The binder, a nanobody, covers a surface of loops and adjoining helices on a STAS/SEC14 domain-containing protein from Sphingomonas. All structures and binding effects described here are computed, and none has been measured.

Target sequence: MYRVRFRKDLNLLDIEWLAMFEPDRVGDYARKLRDEFDAEGFVPGYLLRMDMRRSGVQAQEAVRAFRRHFAGFPQASRIAVVTESAIARMQVRREMTQPYLRIFERAEGALTWLLRR

Starting nanobody, numbered sequentially rather than by an antibody scheme: QVQLVETGGGLVQPGGSLRLSCTASGYTFGNDMMNWVRQAPGKGLEWLSGINGAGGNTYYVDSVKGRFTISRDNAKNTLYLQMNSLQPDDTAVYFCARSEPRKDKYVKDYWGQGTQVTVSS

Each candidate is built on and compared with the reference, the best design so far.

The first candidate, p.Tyr59Trp/p.Lys105Ala, ranks higher than the start and becomes the reference. In CDR2, Tyr59 rests against target Ala59 and Gln60, whereas the larger tryptophan covers Gln60 and Glu61. CDR3 position 105 only grazes target Arg54 with either side chain. Binder Asn57 and Ser99 gain hydrogen bonds to target Glu61 and Ser85, respectively, while Met33 leaves target Met20. Neither substitution can be credited alone.

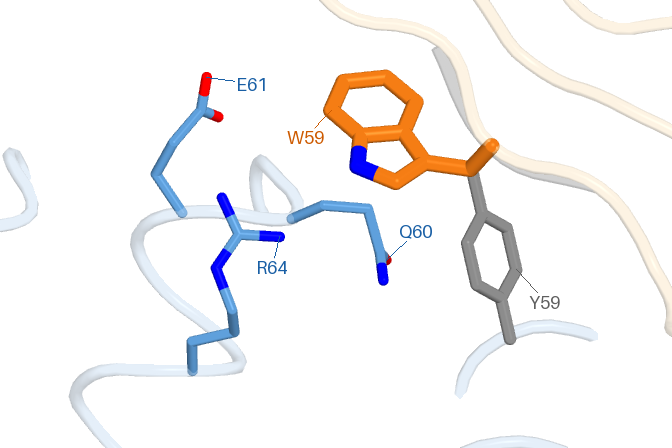
The p.Tyr59Trp site near target Gln60, Glu61 and Arg64 (blue), with the old side chain (gray) overlaid on the pose of the new one (orange). Here and below, any dashes link polar atoms that lie close in one sampled model; the description keeps to bonds found in a majority of the models.

With p.Ala97Ser/p.Tyr106Asn in CDR3, predicted binding is greatly reduced. In the reference, Ala97 meets target Ile87, and Tyr106 lies against target Arg53 and Arg54, hydrogen-bonding to the former. The candidate cannot be placed reliably, so added polarity beside the isoleucine and loss of the ring are only possible causes.

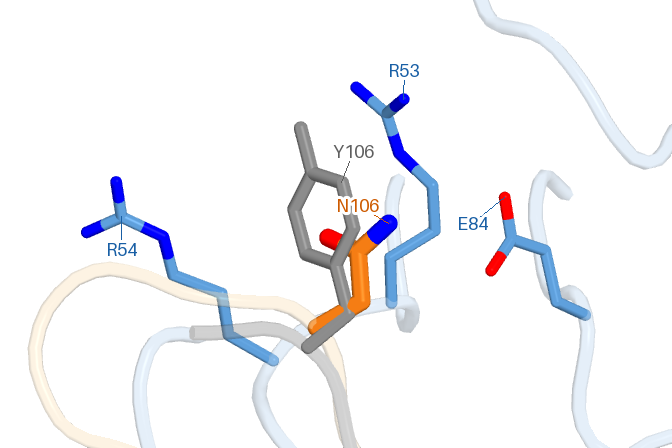
The p.Tyr106Asn site with target Arg53, Arg54 and Glu84.

The CDR3 substitution p.Pro101Phe outperforms the reference in silico and is kept. Proline has no stable partner, whereas the phenyl ring settles against target Met20 and Val57, plausibly burying hydrophobic surface. Binder Asp104 and Tyr106 gain backbone hydrogen bonds with target Met20 and Arg54, respectively. Tyr106 also trades target Arg53 for Ser55, and Ser99 loses its bond to target Ser85.

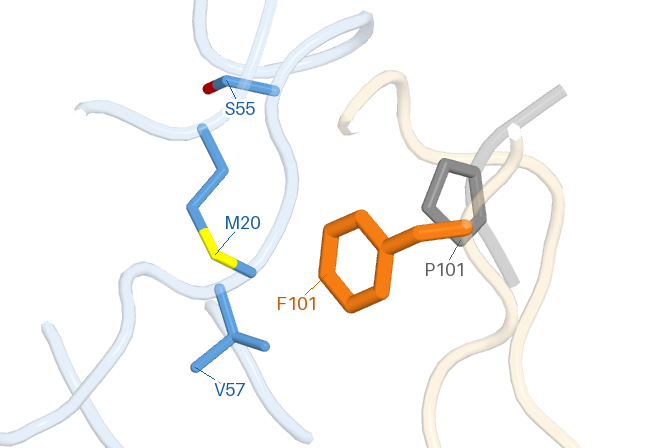
The p.Pro101Phe site with target Met20, Ser55 and Val57.

Candidate p.Phe101Trp ranks far lower. No dependable pose emerges; the bulkier indole may not fit where phenylalanine meets target Met20 and Val57.

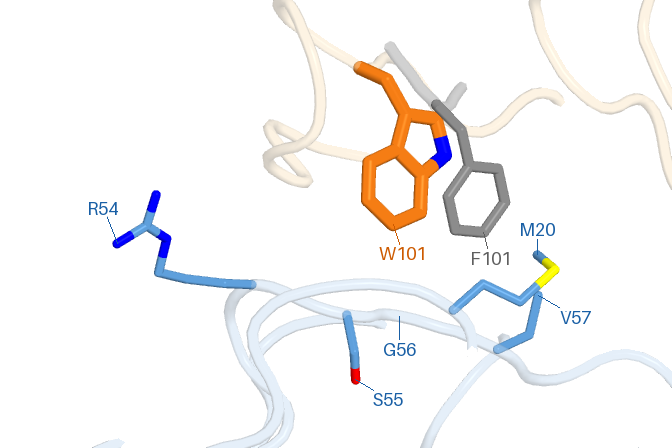
The p.Phe101Trp site with target Met20 and Arg54 through Val57.

For p.Trp59His/p.Ala105Gln, predicted binding is essentially unchanged, and the reference stands. The smaller histidine keeps target Gln60 but loses Glu61, while position 105 still only brushes target Leu18, Ala19 and Arg54. Binder Tyr106 also loses target Ser55, suggesting that these lost contacts are dispensable.

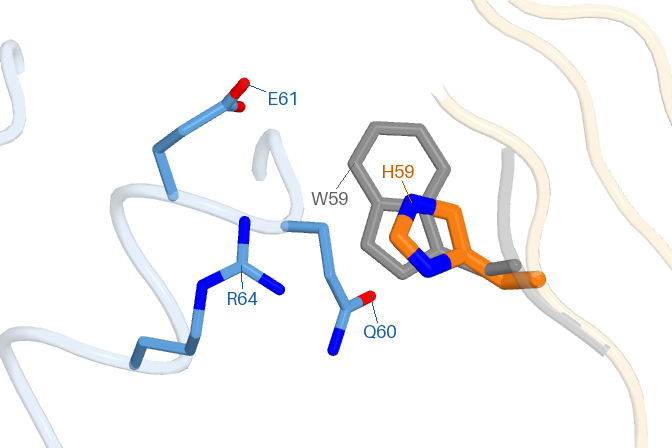
The p.Trp59His site with target Gln60, Glu61 and Arg64.

The CDR3 pair p.Asp104Met/p.Ala105Gln is more likely to bind, by the model, and both substitutions are carried forward. Met104 preserves the backbone hydrogen bond and packing with target Met20 while removing a negative charge near target Glu22. Gln105 now rests on target Ala19. Relief of charge repulsion is a plausible explanation, although the methionine is not tested alone.

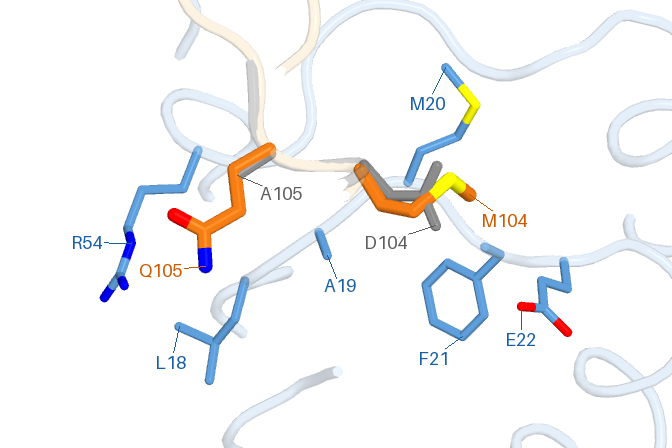
The p.Asp104Met/p.Ala105Gln sites with target Leu18 through Glu22 and Arg54.

Candidate p.Asp109Glu, in CDR3, underperforms severely in silico. Aspartate hydrogen-bonds to target Ser85 and the backbone of Ala86 and Ile87, at a helix start where exposed amides suit a carboxylate. Glutamate keeps the charge but loses the bond to target Ile87. Despite new contacts elsewhere, including a bond from Gln105 to target Arg54, the extra length appears to fit poorly.

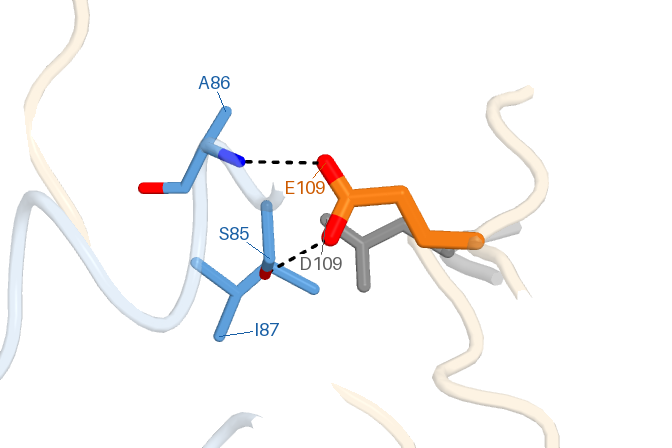
The p.Asp109Glu site with target Ser85, Ala86 and Ile87.

In CDR1, p.Asn35Ser sharply reduces predicted binding. Both side chains merely skim target Ile87, so local contacts do not explain the result. The effect may be indirect, since binder Asp109 loses its bond to the backbone of that isoleucine and Trp59 leaves target Glu61.

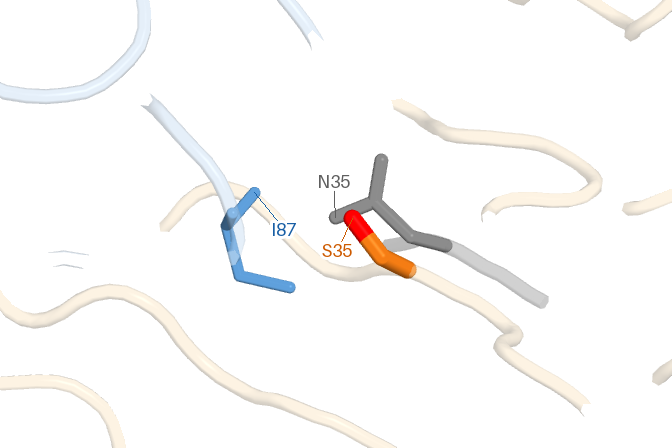
The p.Asn35Ser site with target Ile87.

With p.Phe101Met, the nanobody is much less likely to bind, by the model. Methionine reaches target Met20 but not Val57, suggesting that a flexible hydrophobic chain cannot replace a ring spanning both.

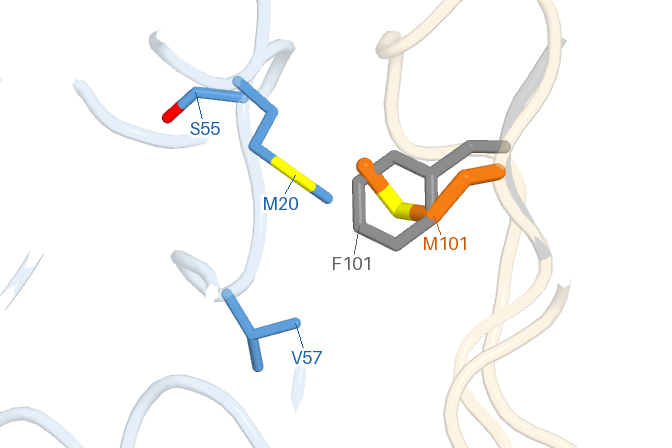
The p.Phe101Met site with target Met20, Ser55 and Val57.

The pair p.Ala97Ile/p.Tyr106His ranks far below the reference. There, Ala97 adjoins target Ile87, and Tyr106 covers target Ser55, Gly56 and Ser85. The candidate has no trustworthy pose, so crowding by isoleucine and poorer coverage by histidine remain conjectures that cannot be separated.

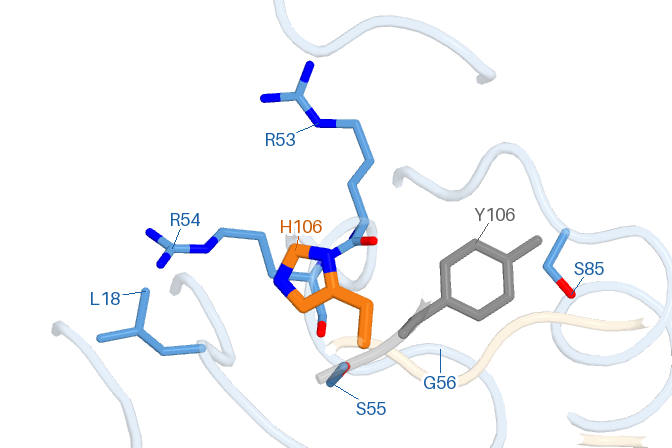
The p.Tyr106His site, overlaid on the reference pose, with target Leu18, Arg53 through Gly56, and Ser85.

For p.Ser99Met/p.Phe101Val, both in CDR3, predicted binding is much reduced. Met99 lies against target Gly56 and Val57, where serine made little contact, but Val101 gives up target Met20 and Val57 and scarcely reaches Arg54. The pose shifts, breaking the bonds from Met104 to target Met20 and from Asn57 to target Glu61. The new packing apparently cannot offset these losses.

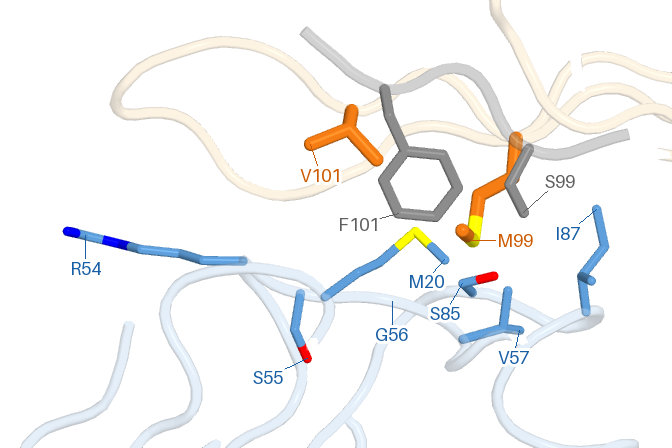
The p.Ser99Met/p.Phe101Val sites with target Met20, Arg54 through Val57, Ser85 and Ile87.

Candidate p.Asn35Met ranks lower. Methionine turns a marginal contact with target Ile87 into packing, while Met33 gains target Val57 and Trp59 loses target Glu61. These contacts do not clearly account for the decline.

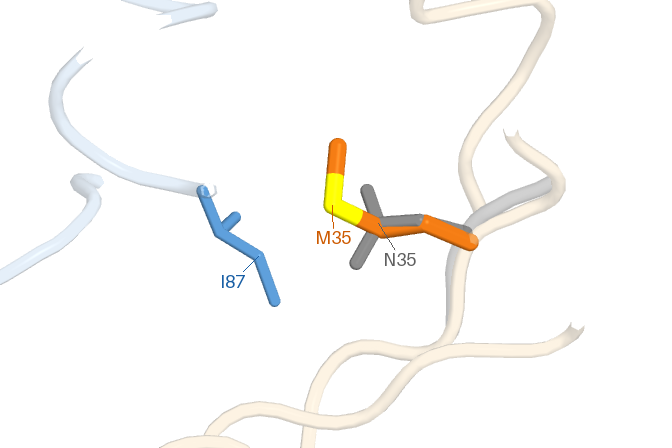
The p.Asn35Met site with target Ile87.

The combination p.Trp59Gln/p.Gln105Met ranks about level with the reference and is not adopted. Gln59 exchanges packing against target Gln60 and Glu61 for a hydrogen bond to target Glu95, and Met105 keeps the contact with target Ala19. Added packing by binder Met33 and Tyr106 may compensate for the missing ring.

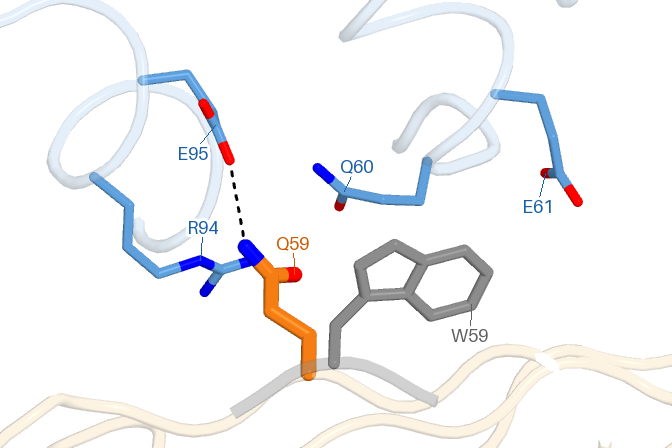
The p.Trp59Gln site with target Gln60, Glu61, Arg94 and Glu95.

Candidate p.Phe101Leu underperforms by a wide margin in silico. Leucine sits against target Ser55 instead of Met20 and Val57, the binder moves, and Met104 loses both its bond and its packing with target Met20. Shape, beyond hydrophobicity, seems to matter here.

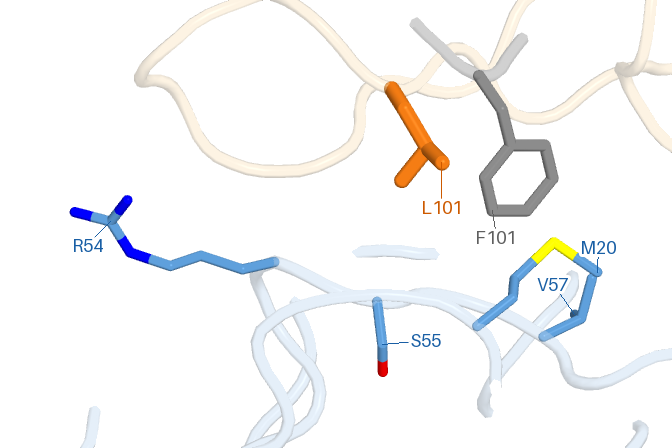
The p.Phe101Leu site with target Met20, Arg54, Ser55 and Val57.

With p.Trp59Tyr/p.Tyr106Pro, binding is far less likely, by the model. Tyr59 retains only target Gln60. Proline, which lacks both an aromatic ring and a backbone NH, loses the bond with target Arg54 and moves to Arg53. In the shifted pose, Phe101 leaves target Met20 and Val57, and binder Met104 loses its backbone bond. Proline is the likelier cause, given the apparent tolerance at binder position 59, but is not isolated.

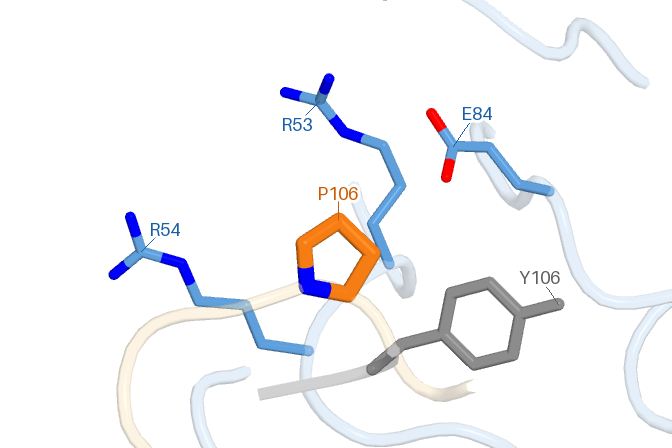
The p.Tyr106Pro site with target Arg53, Arg54 and Glu84, the old binder overlaid on the new pose.

The pair p.Phe101Arg/p.Asp109Glu ranks much lower. Arginine contacts target Met20 and hydrogen-bonds to the backbone of Ser55 and Val57, but no longer packs against the valine. Glu109 this time keeps all of aspartate's bonds, while Met104 and Gln105 lose their packing against target Met20 and Ala19. The added polar bonds seem not to repay the lost packing, and either substitution may be responsible.

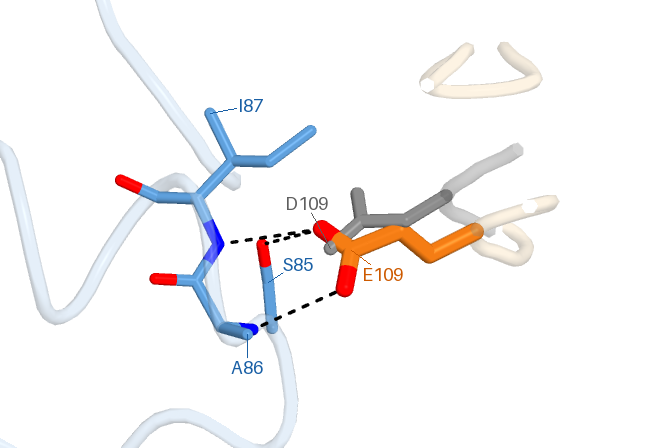
The p.Asp109Glu site with target Ser85, Ala86 and Ile87.

With p.Tyr106Asp, predicted binding is strongly reduced. Aspartate abandons target Ser55, Gly56 and Ser85 for Arg53, close to the like charge of target Glu84. The binder shifts, Phe101 loses target Val57, and Met104 loses its bond with target Met20. Both ring loss and repulsion probably contribute.

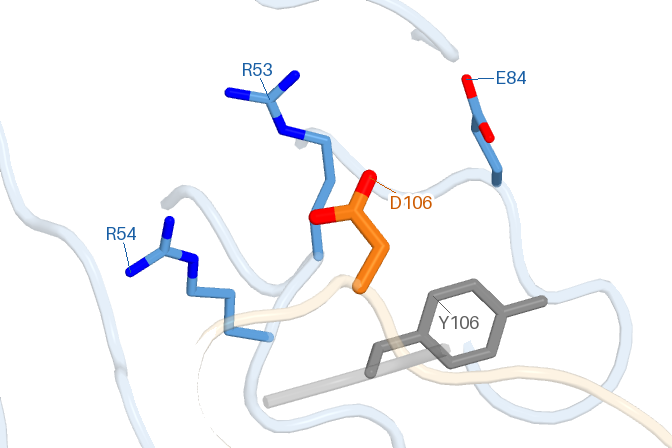
The p.Tyr106Asp site with target Arg53, Arg54 and Glu84, the old binder overlaid on the new pose.

The best design overall is p.Tyr59Trp/p.Pro101Phe/p.Asp104Met/p.Lys105Gln. It ranks far higher than the start, and its interface is predicted with confidence.

Final sequence: QVQLVETGGGLVQPGGSLRLSCTASGYTFGNDMMNWVRQAPGKGLEWLSGINGAGGNTWYVDSVKGRFTISRDNAKNTLYLQMNSLQPDDTAVYFCARSEFRKMQYVKDYWGQGTQVTVSS

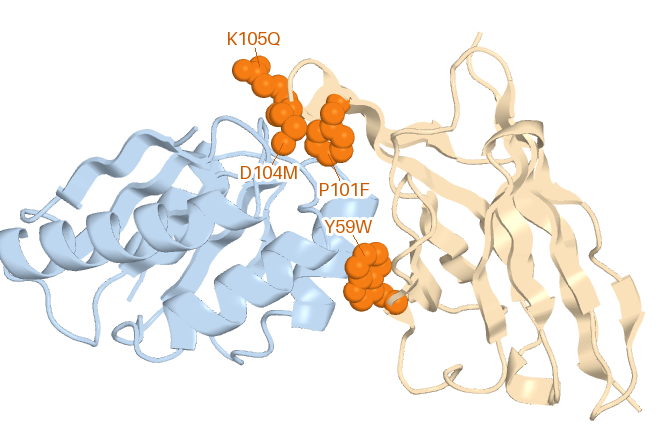
The final complex, with the target pale blue, the binder pale orange and the side chains that differ from the start as orange spheres.

Against this target, the predictions favor an interface carried by CDR3. They prefer phenylalanine at 101, bridging target Met20 and Val57; tyrosine at 106, covering target Ser55, Gly56 and Ser85; and the short carboxylate of Asp109, capping the target helix at Ala86 and Ile87. Backbone bonds from binder positions 104 and 106 accompany this arrangement, and an uncharged residue at 104 appears to suit the neighborhood of target Glu22. Binder Ala97 and framework Val37, Trp47 and Trp111 supply nonpolar cover for target Ile87 and Met90. Binder position 35 does best with asparagine, while 59 and 105 seem to accept varied side chains. The predictions disfavor a larger ring or a nonaromatic residue at 101, replacing Tyr106, lengthening Asp109, and changes that pull CDR3 away from target Met20.